# Substitutions in a nanobody modelled against a PqqD family protein

The target is a PqqD family protein from an Omnitrophica bacterium.

Target sequence: MDKLKIIYARSHDLVEREIEGELIIVPLTSGIGDLEDELFSLNEIGRDVWARIDGKRRVSQIVEELKEIYQVERRKITTDVLGFLAELAKRKLIVEESPCQVT

Starting nanobody, numbered sequentially: EVQLLESGGGLVQPGGSLRLSCAASGRTLGINAMAWFRQAPGKERELVSEIRISGRTNYADSVKGRFTISRDNSKNTLYLQMNSLKPEDTAVYYCNAKPGFVNTGPQYWGQGTLVTVSS

Predicted starting complex, target first:
Amino acid sequence: MDKLKIIYARSHDLVEREIEGELIIVPLTSGIGDLEDELFSLNEIGRDVWARIDGKRRVSQIVEELKEIYQVERRKITTDVLGFLAELAKRKLIVEESPCQVT
Amino acid sequence: EVQLLESGGGLVQPGGSLRLSCAASGRTLGINAMAWFRQAPGKERELVSEIRISGRTNYADSVKGRFTISRDNSKNTLYLQMNSLKPEDTAVYYCNAKPGFVNTGPQYWGQGTLVTVSS
């Protein structure tokens, strides 16, 4: 699937804060999570995904690594990770790396 | 959309054992934590035990050493083994799931299963 070949990177317009063991993503600019009183607090598996959004891993690599860690079925983790990444991209917390120079 | 289906409740004598199950269906990965809550007549709902996807557990003091929570990530099923049951354990037991990848997402609840401990 073409979506599994996407490489995402974290936006530069945010900071990460660890508060009382929670990883919180704080947008630095208006228009990213603004005015919804939303600190974007990641749970345990969300932190594992976020750490792997490094501008280098394909989505397929993220899925494989999480499947190994949590011993979950491939189809289910693929669907859930794709949905989460789409939500992060919609909120502009992650961006697709441009593939046009690779082809 | 997570659906939770509890089973295993019933009537048991003091000192007896029951095993509760909760099957989760729908979006199954991203359930960071699953938990059992209980509500006795006339009381507020209280946390009994929680288990994270990593396997880390937490128990209310009143059940430590008697209850064991577990989960099967491949089946998305939560269990509660209840041993040495006491009349004060009588309550409706609810399955709870906190799915997704963020702490601020919705929680899901089952309809509950009644446990009665009576002599």
């Amino acid at each position: 699937m073409d979506k599994l070949k996407i490489i995402y990177a974290r936006s530069h317009d945010l900071v990460e804060r660890e508060i009382e063991g929670e990883l919180i993503i704080v947008p630095l600019t208006s228009g990213i999570g603004d005015l919804e009183d939303e600190l974007f607090s990641l749970n345990e598996i969300g932190r594992d995904v976020w750490a792997r959004i490094d501008g280098k891993r394909r989505v397929s690599q993220i899925v494989e690594e999480l499947k190994e860690i949590y011993q979950v079925e491939r189809r289910k983790i693929t669907t859930d990770v794709l949905g989460f990444l789409a939500e992060l991209a919609k909120r502009k917390l992650i961006v697709e790396e441009s593939p046009c120079q690779v082809t | 959309e997570v659906q939770l289906l509890e089973s295993g409740g019933g009537l048991v004598q003091p000192g007896g054992s029951l095993r509760l199950s909760c099957a989760a269906s729908g979006r199954t990965l991203g359930i960071n934590a699953m938990a059992w809550f209980r509500q006795a007549p006339g009381k507020e709902r209280e946390l009994v035990s929680e288990i994270r996807i990593s396997g880390r557990t937490n128990y209310a003091d009143s059940v430590k050493g008697r209850f064991t929570i577990s989960r099967d990530n491949s089946k998305n099923t939560l269990y509660l083994q209840m041993n040495s049951l006491k009349p004060e354990d009588t309550a409706v037991y609810y399955c709870n799931a906190k799915p997704g990848f963020v702490n601020t997402g919705p929680q899901y609840w089952g309809q509950g299963t009644l446990v009665t401990v009576s002599s």

All structures and binding effects described here are computed predictions, not measurements.

## 1. L29V + G30F + N32D

In the binder's CDR1, Leu29 packs on target Val72, Ile77 and Asp80, while Gly30 only grazes the surface. Asn32 rests on target Asn43 and hydrogen-bonds to the Glu44 backbone.

The design is predicted to bind more tightly and becomes the running best. Phe30 takes over Leu29's contacts, including a backbone hydrogen bond to Asp80, and adds target Ile45. Asp32 bonds to the Ile45 backbone, though it lies near the like-charged Glu44. Fuller coverage of the hydrophobic patch may explain the gain.

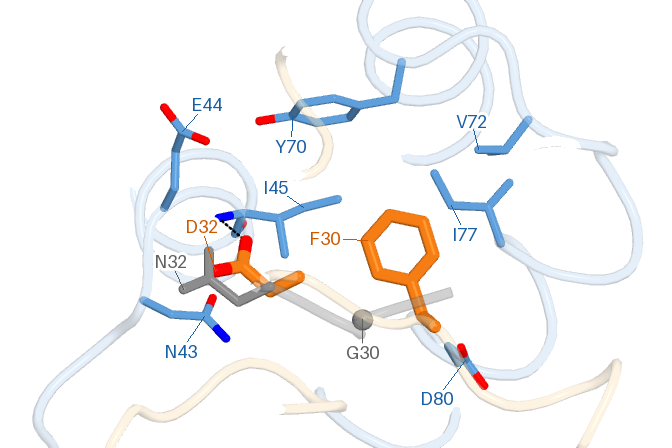
G30F and N32D near target Asn43, Ile45 and Ile77, with old side chains gray, new ones orange and target residues blue. Each close-up shows one of several predicted models, with close polar atoms joined by dashes; the discussion ignores those that don't recur across predictions.

## 2. I53W + S54A + G100K

In CDR2, Ile53 packs on target Tyr70 and Ser54 hydrogen-bonds to target Glu44. In CDR3, the Gly100 backbone bonds to target Asn43.

Predicted affinity decreases sharply, and no reliable complex emerges. Alanine lacks serine's hydroxyl, and the two larger side chains may crowd the interface.

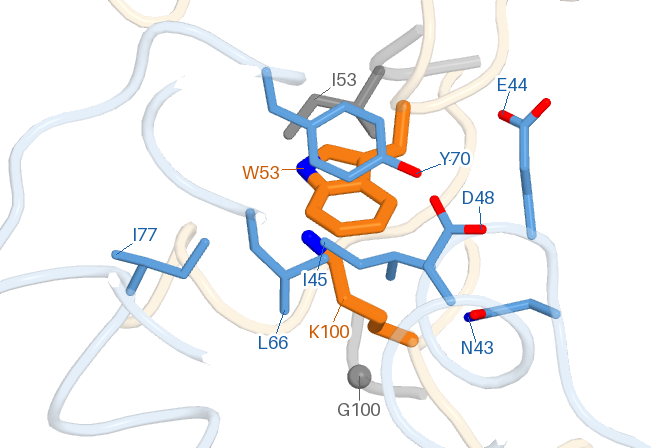
I53W and G100K overlaid on the earlier pose, near target Asn43 and Tyr70.

## 3. D32H + N103Q + G105Y

Binder Asp32 contacts target Asn43 and Ile45, Asn103 hydrogen-bonds to target Ser41 and the Leu42 backbone, and Gly105 has no stable contact.

This design underperforms in silico. His32 hydrogen-bonds to Asn43, and Tyr105 stays unengaged. Gln103 reaches target Glu22 but keeps only the backbone bond to Ser41, suggesting that it is too long for asparagine's bonding network.

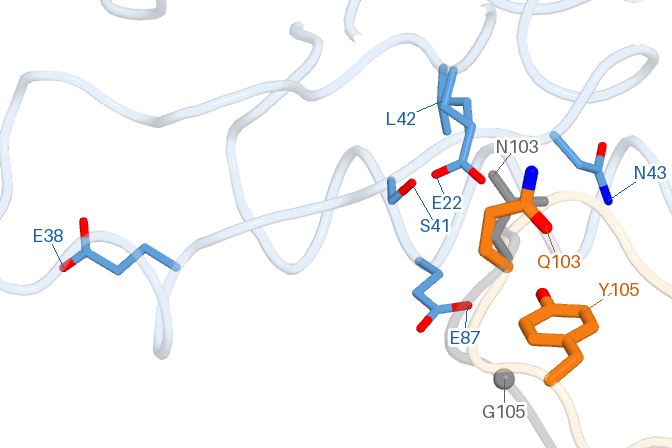
N103Q and G105Y, with target Glu22, Ser41 and Leu42.

## 4. F30N + I53A + V102A

Binder Phe30 covers the target's hydrophobic patch, Ile53 meets target Tyr70, and Val102 brushes target Ser41 to Asn43 and Phe84.

The result is expected to be a weaker binder. Asn30 retains Ile77 and Asp80 but loses Ile45 and Val72. Ala53 packs on target Ile45 and Tyr70, and Ala102 on target Phe40. Burying less nonpolar surface is a plausible cost.

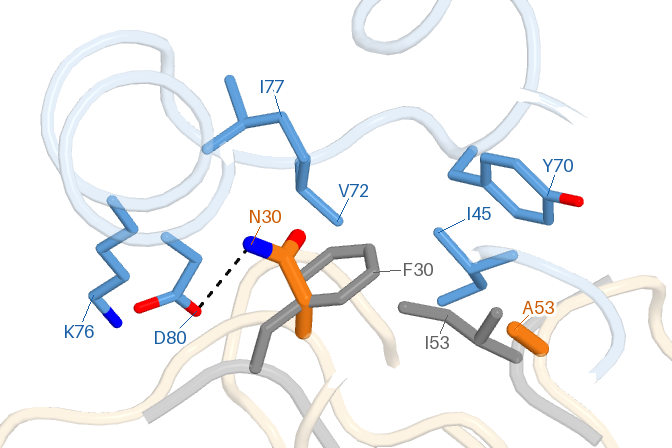
F30N and I53A near target Ile45, Tyr70 and Ile77.

## 5. R27Q + D32M + N103T

Binder Arg27 has no persistent contact, Asp32 bonds to the target's Ile45 backbone, and Asn103 to target Ser41 and Leu42.

Predicted affinity decreases. Gln27 remains free, Met32 disengages, and Phe30 loses target Ile45 and Ile77. Thr103 still bonds to Ser41 but not Leu42. Although Val102 gains target Phe40, a looser CDR1 probably outweighs it.

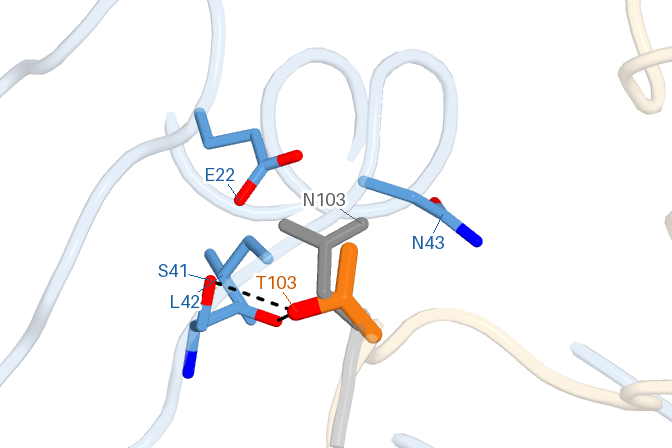
N103T beside target Ser41, Leu42 and Asn43.

## 6. T28R + D32Y + V102H

Binder Thr28 skims target Lys76 and Asp80, Asp32 packs on target Asn43 and Ile45, and Val102 makes only glancing contacts.

The design is predicted to bind far more weakly, with no dependable pose. Tyrosine may be too bulky beside Asn43, but its effect is not isolated.

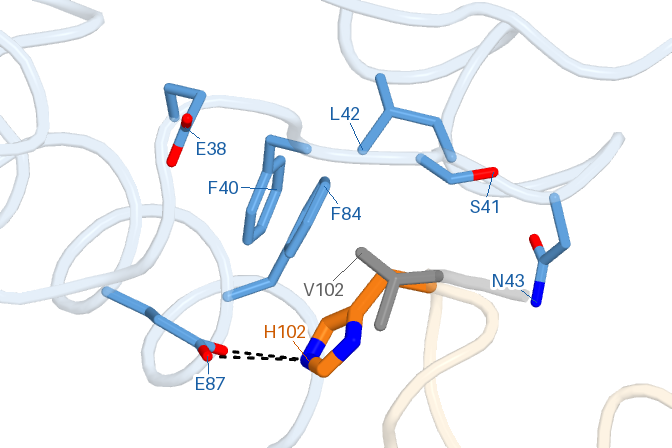
V102H near target Phe40, Leu42 and Phe84.

## 7. R52H + I53M + G100T

Binder Arg52 lies against target Glu44, Ile53 against target Tyr70, and Gly100 bonds to target Asn43.

The variant underperforms severely in silico and finds no convincing placement. Histidine gives up a positive charge beside Glu44, and branched threonine may restrict a backbone that needs glycine's freedom.

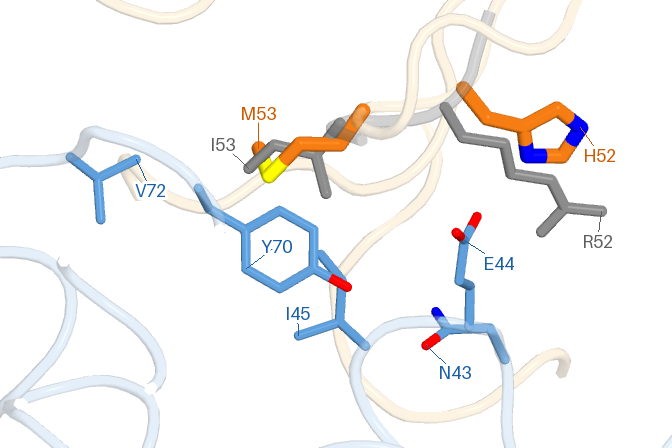
R52H and I53M near target Glu44 and Tyr70.

## 8. D32N + S54D + V102N

Binder Asp32 bonds to the target's Ile45 backbone, Ser54 bonds to target Glu44, and Val102 sits loosely by target Leu42.

This variant is predicted to bind more weakly. Asn32 keeps its packing without the hydrogen bond, Asn102 hardly engages, and Thr28 gains target Lys76. Asp54 replaces a hydrogen bond with a negative charge near Glu44, so repulsion probably contributes.

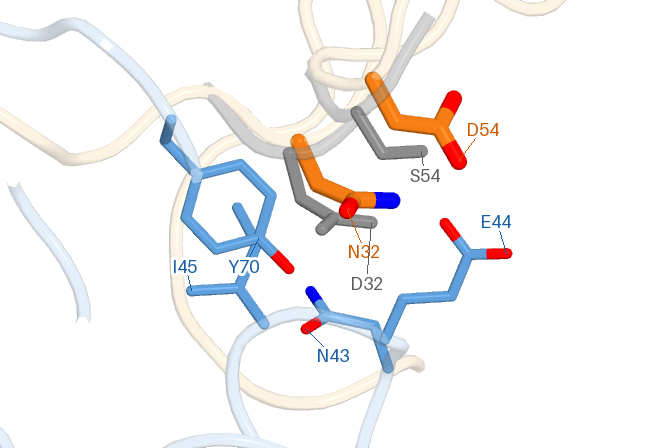
D32N and S54D near target Asn43, Glu44 and Ile45.

## 9. D32Y + I53G + G100S

Binder Asp32 and Gly100 both contact target Asn43, while Ile53 packs on target Tyr70.

Predicted affinity decreases steeply, leaving the binding mode unresolved. Glycine removes the side chain facing Tyr70, and both Tyr32 and a replacement for Gly100 again accompany a large loss, so the cause is ambiguous.

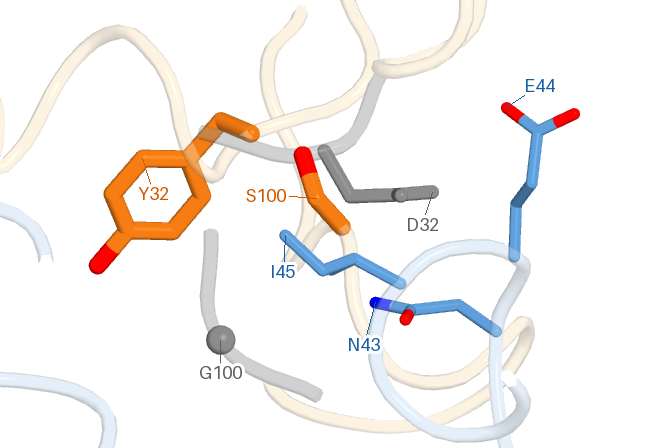
D32Y and G100S overlaid on the earlier pose, beside target Asn43 to Ile45.

## 10. S54G + R56Y + N103D

Binder Ser54 hydrogen-bonds to target Glu44, and Arg56 forms a salt bridge with it. Asn103 bonds to target Ser41 and Leu42.

A much weaker binder is expected, and no pose is trustworthy. Both polar links to Glu44 are removed, and aspartate cannot donate hydrogen bonds as asparagine's amide does. Either change could matter.

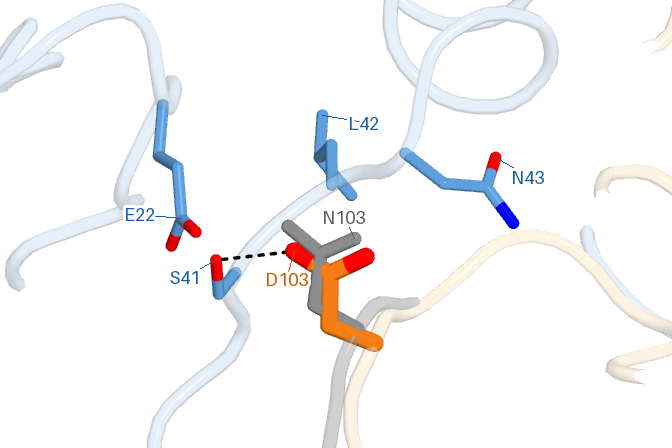
N103D near target Glu22, Ser41 and Leu42.

## 11. F30Y + D32L + V102Q

Binder Phe30 packs on target Ile45, Val72, Ile77 and Asp80. Asp32 adjoins target Asn43, and Val102 is only lightly engaged.

In silico, the design underperforms by a wide margin and has no settled pose. Tyrosine may push a hydroxyl into a nonpolar patch, while leucine offers no polar group to the surface around Asn43.

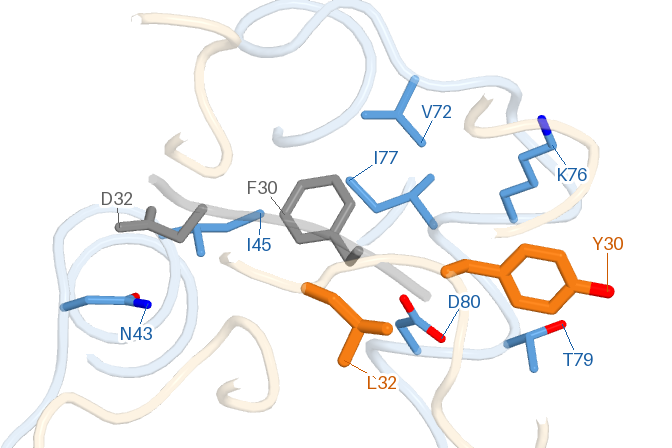
F30Y and D32L near target Asn43, Ile45 and Ile77.

## 12. F30V + D32H + T104G

Binder Phe30 covers the patch around target Ile77, Asp32 lies close to target Glu44, and Thr104 has no lasting contact.

The design is predicted to bind far more tightly and becomes the running best. Val30 keeps Ile77 and the backbone bond to Asp80, while His32 hydrogen-bonds to target Asn43. Binder Val102 gains target Phe40, and framework Asn73 bonds to the target's Tyr70 backbone. Gly104 makes no stable contact.

Relieving repulsion from Glu44 may help, but His32 also appears in the weaker design 3. The smaller Val30 or flexible Gly104 may let the nanobody seat better, and no single substitution can be credited.

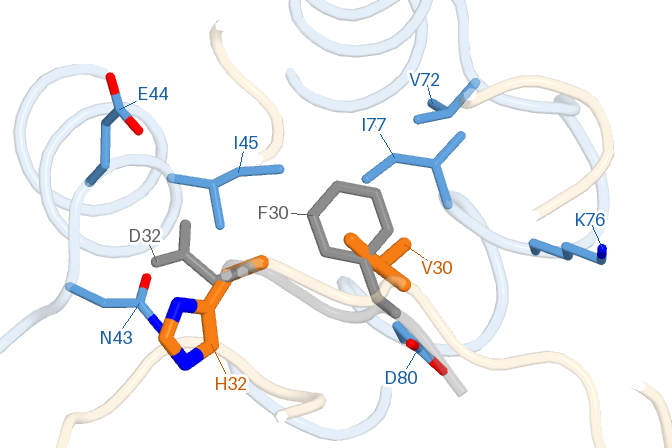
F30V and D32H near target Asn43, Glu44, Ile77 and Asp80.

## 13. T28S + H32R + F101E

Binder Thr28 grazes target Lys76, and His32 bonds to target Asn43. Phe101 fills a pocket formed by target Ile45, Gly46, Val49, Asp80, Val81 and Phe84.

Predicted affinity decreases drastically, and the complex is poorly defined. Placing a carboxylate in a largely hydrophobic pocket beside Asp80 is the likeliest cause.

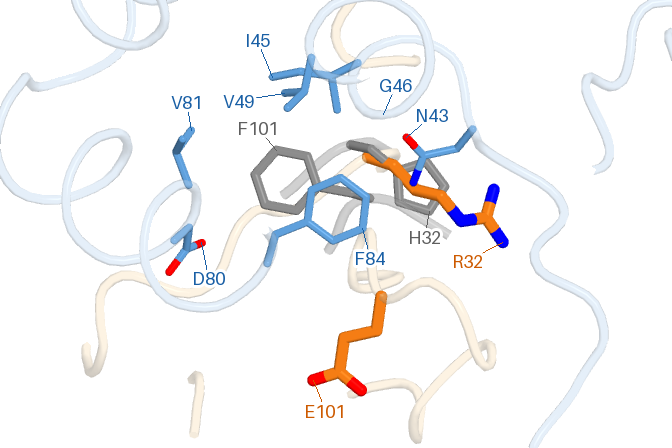
F101E and H32R overlaid on the earlier pose, near target Asn43, Val49 and Phe84.

## 14. I53F + F101L + V102Y

Binder Ile53 now packs on both target Ile45 and Tyr70, Phe101 occupies the pocket, and Val102 rests on target Phe40.

This combination is expected to be a far weaker binder, without a credible pose. Leucine may underfill the pocket despite being hydrophobic, although the two new rings could also interfere.

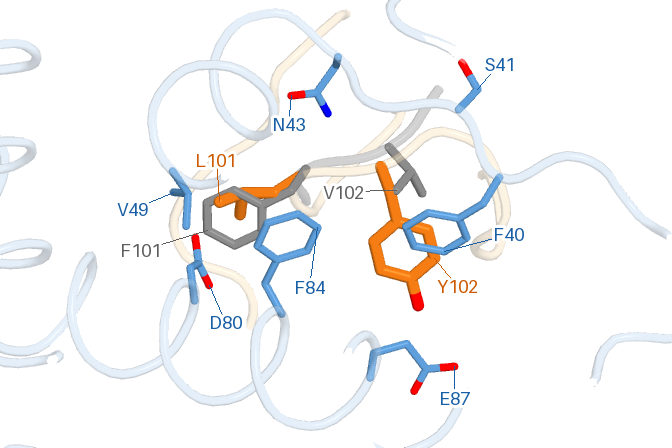
F101L and V102Y near target Phe40, Val49 and Phe84.

## 15. V29F + H32Y + I53V

Binder Val29 skims target Lys76 and Asp80, His32 bonds to target Asn43, and Ile53 contacts target Ile45 and Tyr70.

The variant is predicted to bind much more weakly and does not dock reliably. All three designs carrying Tyr32 behave this way, consistent with limited room beside Asn43.

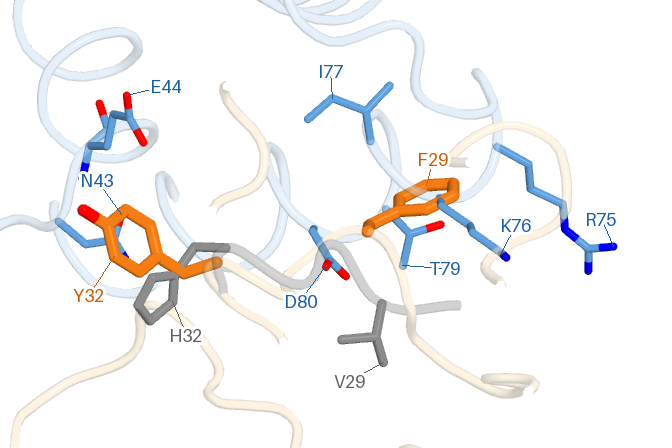
V29F and H32Y overlaid on the earlier pose, near target Asn43, Lys76 and Asp80.

## 16. S54M + G100Y + V102I

Binder Ser54 and Gly100 hydrogen-bond to target Glu44 and Asn43 respectively, and Val102 packs on target Phe40.

The design underperforms heavily in silico, with no clear binding mode. Methionine cannot replace the hydroxyl's bond, and a ring at position 100 may displace the neighbouring Phe101.

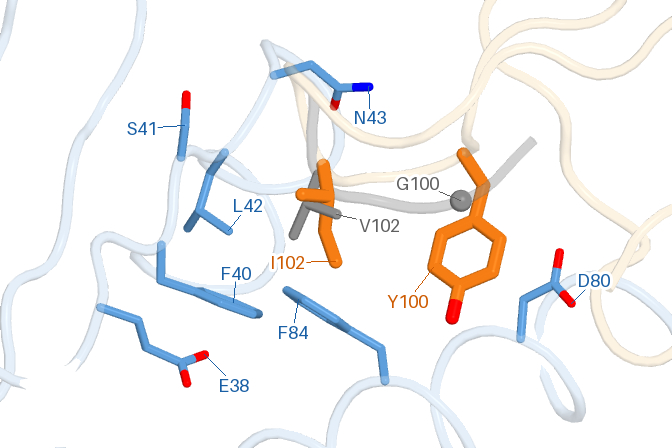
G100Y and V102I near target Phe40, Asn43 and Phe84.

## 17. I53D + G100H + V102R

Binder Ile53 contacts target Ile45 and Tyr70, Gly100 bonds to target Asn43, and Val102 meets target Phe40.

Predicted affinity decreases greatly, and the pose is uncertain. Two nonpolar contacts are exchanged for charges, and Gly100 is again replaced. Any of these could disrupt the fit.

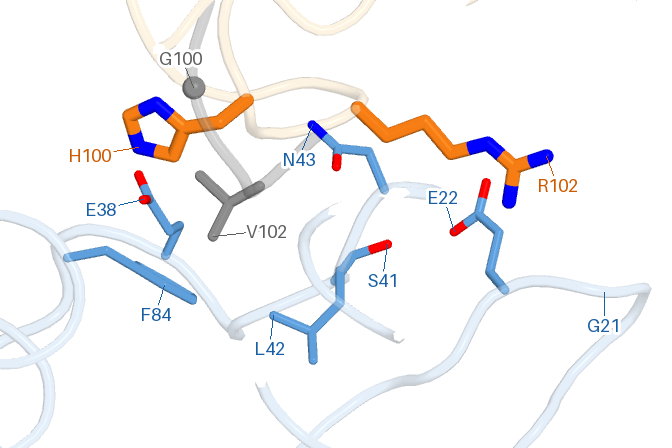
G100H and V102R overlaid on the earlier pose, near target Ser41, Asn43 and Phe84.

## 18. T28R + S54T + V102F

Binder Thr28 brushes target Lys76, Ser54 bonds to target Glu44, and Val102 packs on target Phe40.

The variant is expected to be a weaker binder. Arg28 forms a salt bridge with target Glu73 but approaches the like-charged target Arg75. Phe102 extends to target Leu42, Phe84 and Glu87. Thr54 packs on Glu44 and Tyr70 without the hydrogen bond, a loss that may offset the added contacts.

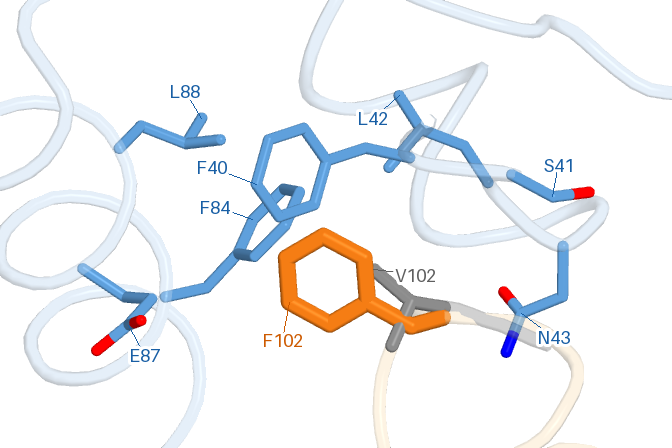
V102F near target Phe40, Leu42, Phe84 and Glu87.

## 19. R52G + S54Y + F101W

Binder Arg52 lightly touches target Glu44, Ser54 bonds to it, and Phe101 sits in the pocket.

The design is predicted to bind far more weakly and yields no reliable complex. Tryptophan may overfill the pocket, while the CDR2 substitutions probably disturb the contact with Glu44.

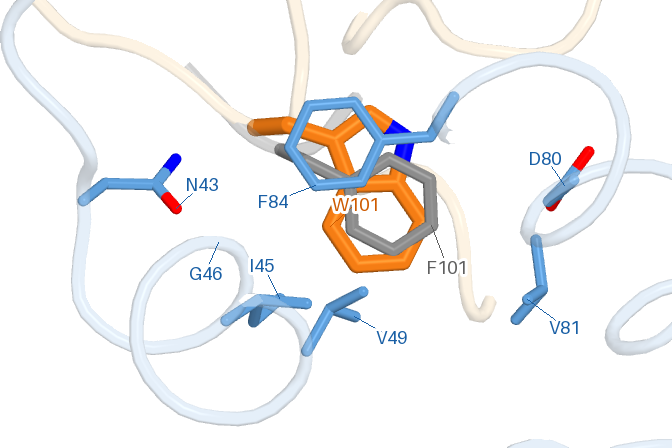
F101W near target Ile45, Val49, Val81 and Phe84.

## The overall best and what the target favors

Design 12 is the overall best and is predicted to bind far more tightly than the start. It carries L29V + G30V + N32H + T104G, and its confidently modelled interface also includes a backbone bond between framework Ser74 and target Gln71.

Final sequence: EVQLLESGGGLVQPGGSLRLSCAASGRTVVIHAMAWFRQAPGKERELVSEIRISGRTNYADSVKGRFTISRDNSKNTLYLQMNSLKPEDTAVYYCNAKPGFVNGGPQYWGQGTLVTVSS

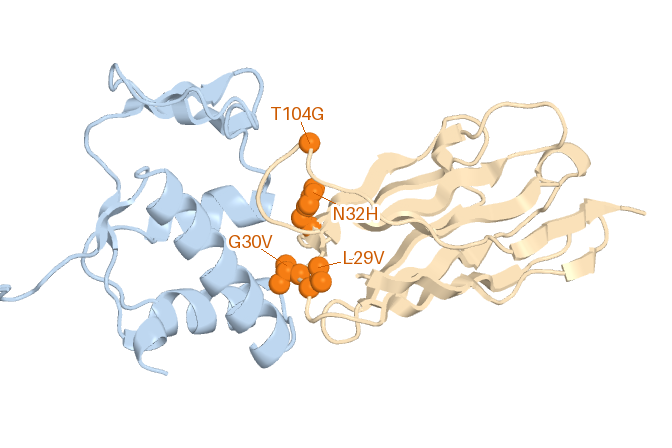
The final complex, with the target pale blue, the binder pale orange and side chains differing from the start as orange spheres.

Because substitutions always come in threes, preferences at single positions are inferences. The predictions favor a CDR3 with glycine at 100 bonding to target Asn43, phenylalanine at 101 in the pocket by target Val49, Val81 and Phe84, valine at 102 on target Phe40, and asparagine at 103 bonding to target Ser41 and Leu42.

In CDR1, they favor a nonpolar residue at 30 against target Ile77 and a polar partner for target Asn43 at 32, with valine and histidine the best pair tried, alongside Gly104. In CDR2, they favor Ile53 on target Ile45 and Tyr70, with Ser54 and Arg56 retained for target Glu44.

The predictions argue against replacing Gly100 or Phe101, placing tyrosine at 32, bringing negative charge near target Glu44, or trading established hydrogen bonds for bulk.